Designing a minibinder for adenosylcobinamide kinase

Target, adenosylcobinamide kinase: MSVLWILGEAKSGKSELAEEIFARLPGKKFYIGTLPRTPKWMSTIKKHAARRPKSWKLIEITDDMDVATEIIRRSGECEVVSVLLDGWGVYLRRRALRWGEENVNATLDDEMIFVNEMYEEYRRLVDVCNYLIVVEHISAAPPTPDDYEADSATWRVRAVVSRCLAEADKVIYHDIEDVSHKDRRFVEKMANEMMMHSKVHIQH

Starting binder: MNELAKEGYKVIKKMDVSDDLKDVMLSILWAVSGMPEEEVKEHLKKLKKIDNEKIREFIEKLEKVAEEYWKKKRKEKK

In silico complex, binder last:
């Protein structure tokens, strides 16, 4: 199994970098989109769709979907499955907001149960993939002295993300000014490292 | 919010880095503040793989803050 996370600022080009690396990975390819189909997001959804190769199978994640089960069902007899999860944090925030509305006055222990459940959902996805690229959109909102106390949904999301990051095989931070990440050789190196890591883990 | 989170936040406030980098540091801090003591060191060690020197610098500082916090929680020295 090989898992790559790409972190970066809003509009840093991290989705494009992820897509270029992903294009070089083998097997049946799934793109997981997390944006809801609403008037606010339809322009963005269409832009992303126009950029993607048609051969990549689209999964639009919903709150009542087990995405790992969906990948198993749609991969059929395919021996190699590659997945690009674009916007895990967007999905997590939607889940965290809903959970908070349903669990007013939650204790820290209650919060940690939710965090563990979302982490286990991520683990199920990892377990059905040979290669996984995750794009995480770092919030552009600057922290203020009061932000730490003000946004419990953000706390839940951040806790889940940290657990996921700790188990990744590689995590890179993509800076909009780092032109080396647009170098074809860097993209090829990253894809080759992902494929080499997976073979080593499988053989051991 | 516990004292580990408060002390870690003070470290983040002092770092001269972008708000987006502070956001990643807050993600790490919030996860660690909710973890059992026995999981914290290994979690932070794994996060050092993040390809950013300022994030690794924060993680090293947070390791020290967490050690001091858990030392206090196990018992005050006599």
């Amino acid at each position: 199994m090989s898992v790559l996370w790409i972190l970066g600022e809003a509009k840093s080009g991290k989705s494009e970098l992820a897509e270029e690396i992903f294009a070089r990975l083998p097997g049946k390819k799934f793109y997981i989109g997390t944006l809801p189909r609403t008037p606010k997001w339809m322009s963005t959804i269409k832009k992303h769709a126009a950029r993607r190769p048609k051969s990549w199978k689209l999964i639009e994640i919903t709150d009542d979907m087990d995405v790992a089960t969906e990948i198993i069902r749609r991969s059929g007899e395919c021996e190699v499955v590659s997945v690009l999860l674009d916007g895990w944090g967007v999905y997590l925030r939607r889940r965290a907001l809903r959970w908070g509305e349903e669990n007013v006055n939650a204790t820290l222990d209650d919060e940690m149960i939710f965090v563990n459940e979302m982490y286990e959902e991520y683990r199920r996805l990892v377990d059905v993939c040979n290669y996984l690229i995750v794009v995480e959109h770092i919030s552009a909102a600057p922290p203020t002295p009061d932000d730490y106390e003000a946004d419990s949904a953000t706390w839940r999301v951040r806790a889940v993300v940290s657990r996921c990051l700790a188990e990744a095989d590689k995590v890179i931070y993509h800076d909009i000014e780092d032109v080396s990440h647009k170098d074809r050789r860097f993209v090829e190196k990253m894809a080759n490292e992902m494929m080499m890591h997976s073979k080593v883990h499988i053989q051991h | 919010m516990n004292e580990l989170a408060k002390e870690g936040y003070k470290v983040i406030k002092k770092m001269d880095v972008s708000d987006d980098l502070k956001d990643v540091m807050l993600s790490i801090l919030w996860a660690v503040s909710g973890m059992p003591e026995e999981e914290v060191k290994e979690h932070l060690k794994k996060l050092k793989k993040i390809d950013n020197e300022k994030i690794r610098e924060f993680i090293e500082k947070l390791e020290k803050v967490a050690e001091e916090y858990w030392k206090k929680k196990r018992k005050e020295k006599k």

All structures and outcomes here are computed predictions, not experimental measurements.

Variant 1. Is K49Y predicted to bind more strongly than the starting design? Result: No, predicted binding weakens. In helix 3 of the binder, K49 hydrogen bonds to the backbone of target A166 and A168 and rests against V171. The tyrosine variant has no reliable placement on the target. A rigid ring probably cannot reach those backbone groups as the flexible lysine does.

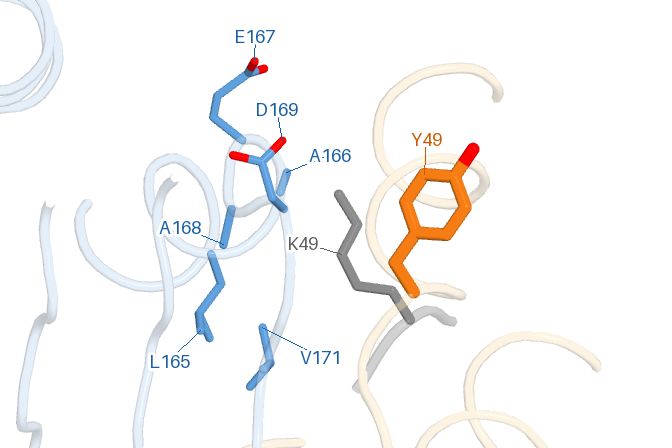
K49Y near target A166, A168 and V171, with the old side chain gray, the new one orange and target residues blue. Dashes in these pictures mark polar contacts in a single prediction; a bond that most other predictions lack is treated as absent in the text.

Variant 2. Is W30Q expected to increase affinity for the target? Result: No, little change is expected. W30, in binder helix 2, lies against target Y148, W155 and R158. Glutamine keeps the last two contacts, while binder A31 loses touch with target A159. The large ring appears dispensable in this design, but without a gain, W30 stays.

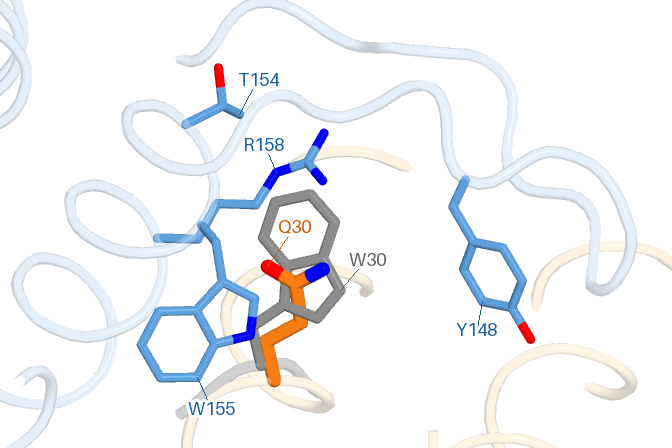
W30Q beside target Y148, W155 and R158.

Variant 3. If we introduce S27T, should we expect the binder to improve? Result: Yes, a large improvement is expected. In binder helix 2, S27 touches target R158, and threonine also reaches V161. Its extra methyl group probably fills a small hydrophobic gap while the hydroxyl is preserved. Although binder A31 loses contact with target A159, S27T is carried forward.

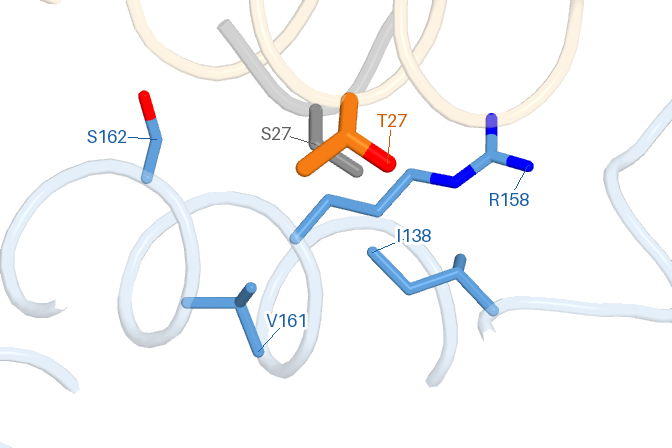
S27T beside target I138, R158, V161 and S162.

Variant 4. Does L21K strengthen, weaken or preserve predicted binding? Result: It strengthens binding, by this estimate. Like the leucine, lysine at this helix 2 position lies against target Y173, but it adds salt bridges to target E9 and D175. Positive charge plausibly suits this acidic patch. Binder S18 also gains a hydrogen bond to target E9, and binder I55 meets target Y173. L21K is kept.

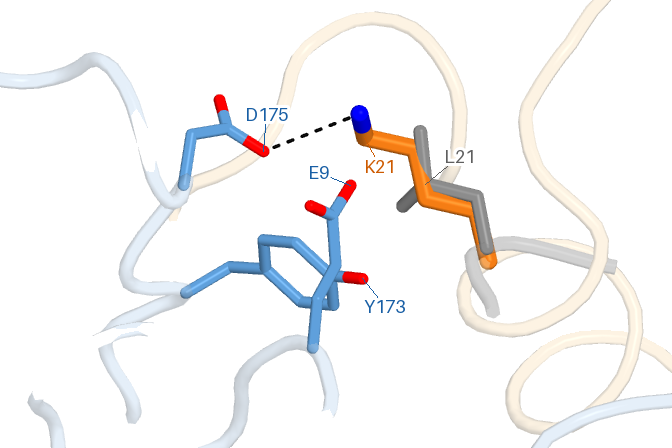
L21K with target E9, Y173 and D175.

Variant 5. Is D19Y predicted to bind more strongly than the best design so far? Result: Yes, stronger binding is predicted. D19, in binder helix 2, has no consistent partner in that design, whereas tyrosine lies along the target loop from A140 to P143. Aromatic rings pack well against alanine and proline, which may explain the gain despite some lost contacts with target E9 and P145. D19Y is carried forward.

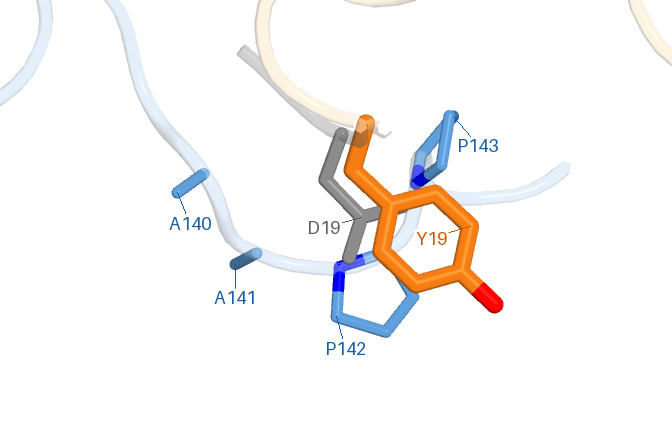
D19Y along target A140, A141, P142 and P143.

Variant 6. Is K6I expected to raise affinity? Result: No, it is expected to stay about the same. Neither lysine nor isoleucine at this position in binder helix 1 makes lasting contact with the target. A few contacts shift elsewhere, but the added hydrophobic surface seems to have nothing to bury itself against. K6 stays.

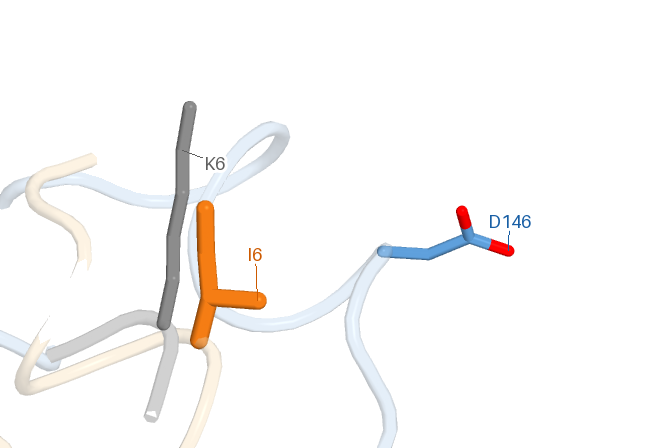
K6I shown with target D146.

Variant 7. With L47N, should we expect a better binder? Result: No, expect a steep decline. L47, in binder helix 3, nestles against target L165 and A166. With asparagine, the model finds no dependable arrangement of the complex. A shorter, polar side chain is probably a poor substitute at this snug hydrophobic contact.

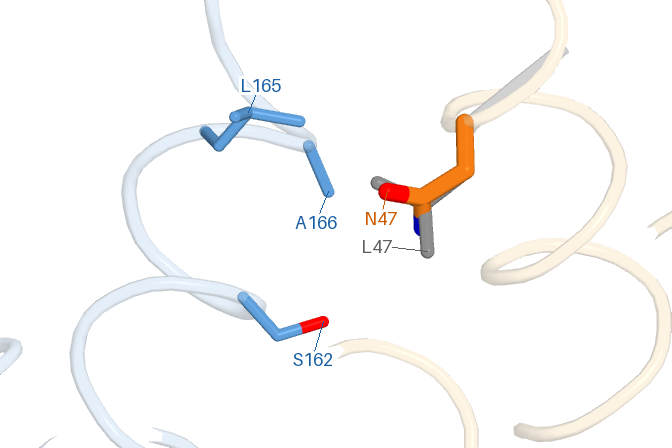
L47N near target S162, L165 and A166.

Variant 8. What is the best estimate for L47F: stronger, weaker or unchanged binding? Result: Much weaker, by this estimate. Phenylalanine preserves the hydrophobic character that binder L47 offers target L165 and A166, yet the binder's placement again becomes uncertain. This suggests that size and shape matter as well as polarity. L47 stays.

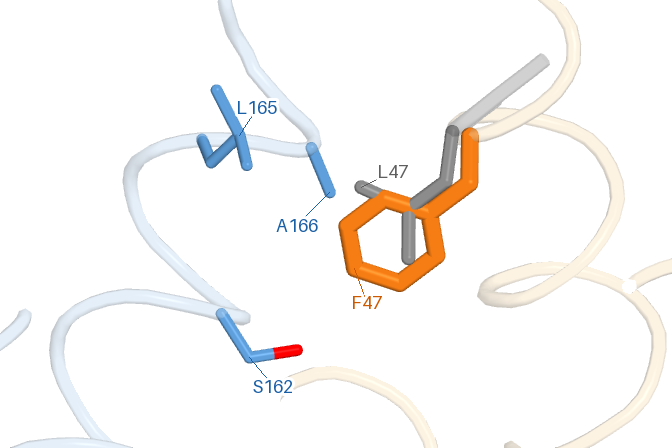
L47F near target S162, L165 and A166.

Variant 9. Does D20A + K21V + D23Q + N52H give stronger predicted binding than the best design so far? Result: Yes, predicted binding strengthens, and all four changes are kept. In binder helix 2, D20 sits near the like charges of target E9 and D175. Alanine removes that likely repulsion and touches E9, though it gives up a hydrogen bond to target Y173. Binder V21 retains the Y173 contact but loses lysine's salt bridge to D175.

At binder position 23, glutamine trades aspartate's salt bridge with target R158 for a hydrogen bond, and it bonds to the backbone of target A141 instead of S139. Binder loop residue H52 touches target Y173, as asparagine does. Elsewhere, binder M1 gains a hydrogen bond to target E149, and binder Y9 to the backbone of target P143. Because the changes arrive together, none can take the credit alone.

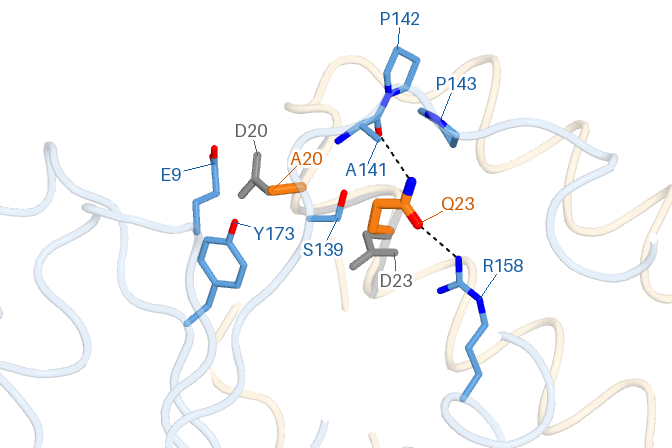
D23Q and D20A with target E9, S139, A141, R158 and Y173.

Variant 10. Is A20N expected to increase affinity? Result: No, a decrease is expected. Binder A20 touches target E9, whereas asparagine meets target I138 and hydrogen bonds to the backbone of H174. Meanwhile, binder Q23 and T27 each lose a hydrogen bond to target R158. The larger side chain may shift helix 2, costing more than its new bond supplies. A20 stays.

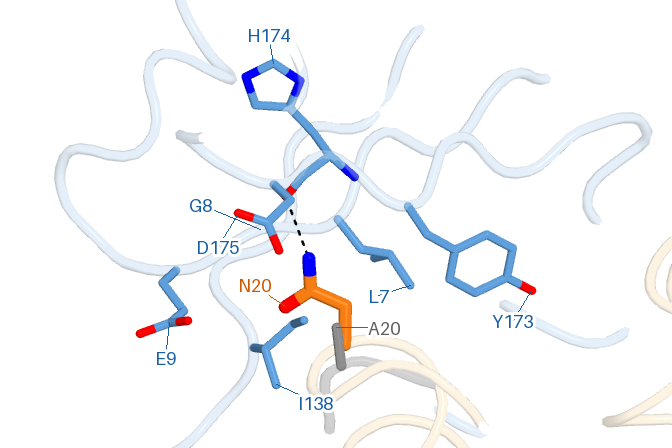
A20N near target E9, I138 and H174, with the old binder overlaid on the new pose.

Variant 11. If we introduce Q23N, should we expect an improvement? Result: No, expect no meaningful change. Binder Q23 hydrogen bonds to target R158 and the backbone of A141. The shorter asparagine lets go of R158 but bonds to the backbone of both S139 and A141. Either amide seems able to find partners here, and Q23 is retained.

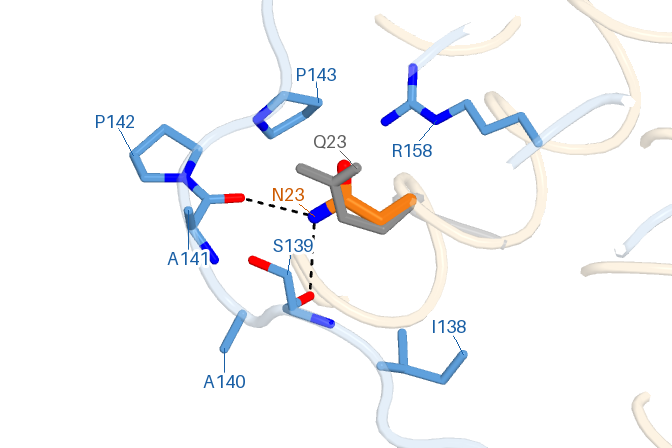
Q23N with target S139, A141 and R158.

Variant 12. Is L26V likely to strengthen, weaken or preserve binding? Result: It weakens binding, by this estimate. Both side chains touch target P143 from binder helix 2, but with valine, binder Q23 loses its hydrogen bonds to target R158 and binder A20 leaves target E9. Valine is shorter and branches near the backbone, which may unsettle how the helix sits. L26 stays.

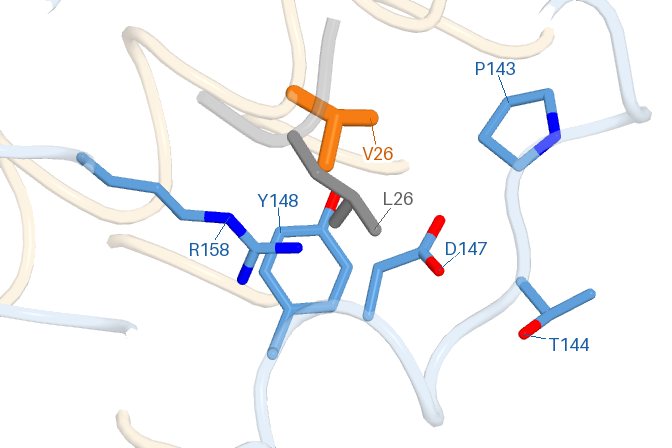
L26V beside target P143, T144 and R158.

Variant 13. Is L26Q predicted to bind more strongly than the best design so far? Result: No, predicted binding is about equal. Glutamine replaces leucine's contact with target P143 with a hydrogen bond to the backbone of T144 and packing against R158. Taken with the valine result, this suggests that reach matters more here than hydrophobicity. L26 is retained.

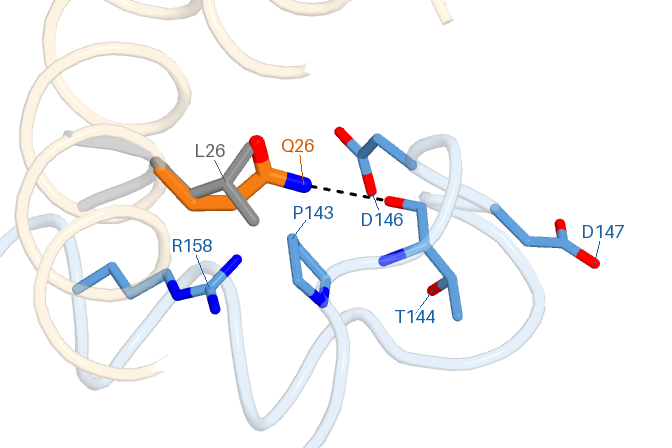
L26Q beside target P143, T144 and R158.

Variant 14. Is Y9M expected to raise affinity? Result: No, little change is expected. From binder helix 1, Y9 hydrogen bonds to the backbone of target P143 and lies against T144 and P145. Methionine instead meets target Y148, as does binder K13. The new packing may offset the lost contacts. Y9 stays.

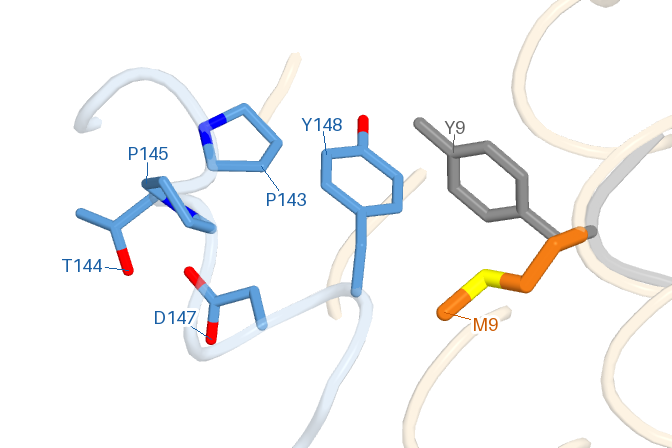
Y9M near target P143, T144, P145 and Y148.

Variant 15. With Q23L, should we expect the binder to improve? Result: No, expect a large decline. Leucine touches target I138 and keeps a main-chain hydrogen bond to R158, but its side chain cannot replace glutamine's bonds to target A141 and R158. Binder Y9 and Y19 also lose their links to target P143. Since asparagine is tolerated, the likely requirement is a polar group that can engage the target loop. Q23 stays.

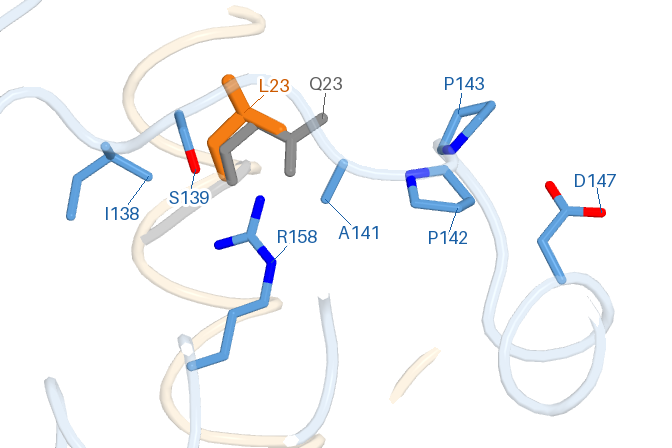
Q23L with target I138, A141, P143 and R158.

Variant 16. What is the best estimate for V24R: stronger, weaker or unchanged binding? Result: Far weaker, by this estimate. V24, in binder helix 2, fits among target L7, I138 and Y173. With arginine, no trustworthy bound structure emerges. A long, charged side chain probably cannot be accommodated in this compact hydrophobic site. V24 stays.

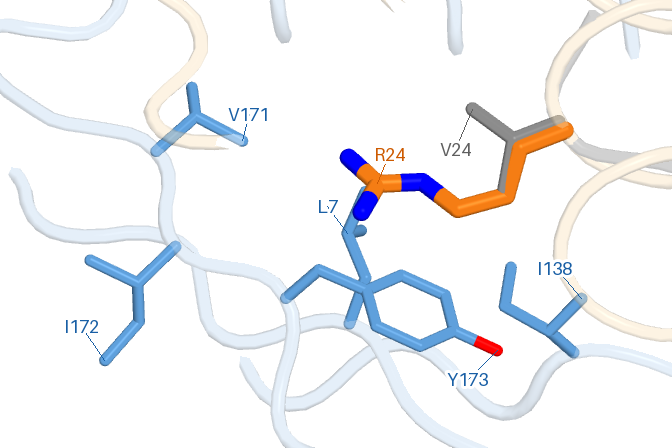
V24R near target L7, I138 and Y173, with the variant overlaid on the earlier design's pose.

Variant 17. Does L47Y give stronger predicted binding than the best design so far? Result: No, predicted binding weakens greatly. Tyrosine keeps leucine's contacts with target L165 and A166 and adds a hydrogen bond to the backbone of S162. However, binder Y9 and K22 lose their links to target P143, and binder M1 its bond to target E149. The local contacts do not explain the decline, though the bulky ring may displace the binder. L47 stays.

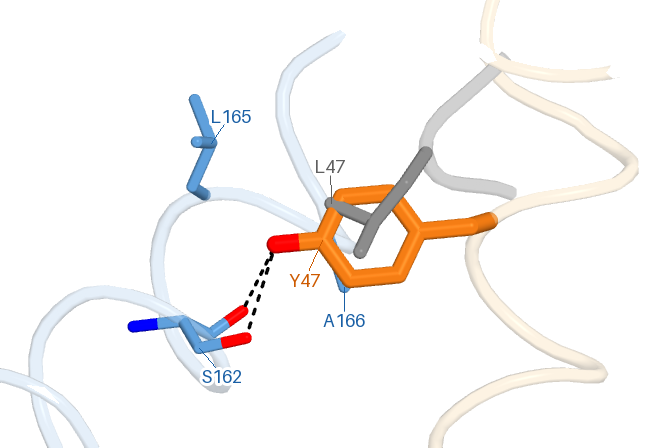
L47Y beside target S162, L165 and A166.

Variant 18. Is A31V expected to increase affinity? Result: No, a decrease is expected. A31, in binder helix 2, only grazes target R158, A159 and S162. Valine presses against A159 and S162, but the binder loses main-chain hydrogen bonds from Q23 to target R158 and from W30 to target W155. The gap is probably too narrow for valine, so A31 stays.

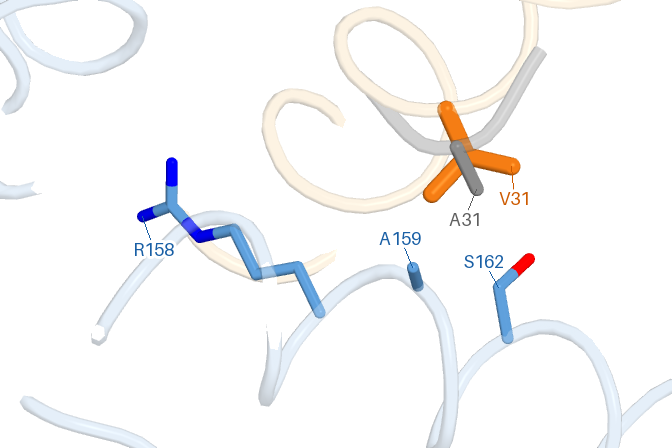
A31V beside target R158, A159 and S162.

The best design overall is variant 9, which is predicted to bind far better than the start. Relative to that sequence, it carries D19Y + D20A + L21V + D23Q + S27T + N52H.

Final binder: MNELAKEGYKVIKKMDVSYAVKQVMLTILWAVSGMPEEEVKEHLKKLKKIDHEKIREFIEKLEKVAEEYWKKKRKEKK

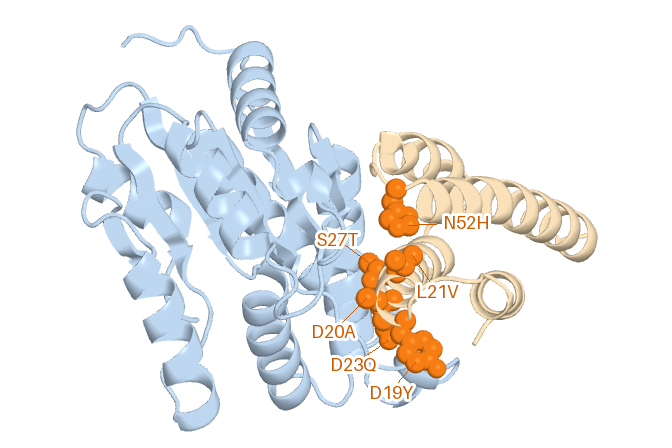
The final complex, with the target pale blue, the binder pale orange and side chains that differ from the start as orange spheres.

The predictions favor a binder whose helices 2 and 3 carry closely fitted side chains. These are valine at binder position 24 against target L7, I138 and Y173, threonine at 27 against target R158 and V161, and leucine at 47 against target L165 and A166. Along the target loop from S139 to P143, they favor tyrosine at binder position 19 and a hydrogen-bonding amide at 23. Lysine at 49 suits the backbone of target A166 and A168.

Alanine is preferred to the larger residues tried in its place at binder positions 20 and 31, while 26 accepts leucine or glutamine. At 21, lysine is favored over leucine, and valine is supported only as part of a combined change. Positions 6, 9 and 30 tolerate the replacements tried.

The predictions argue most strongly against arginine at binder position 24, leucine at 23, and asparagine or the aromatic residues tried at 47. They also disfavor valine at 26 and tyrosine at 49. A new contact appears worthwhile only when it fits without costing too much of the surrounding interface.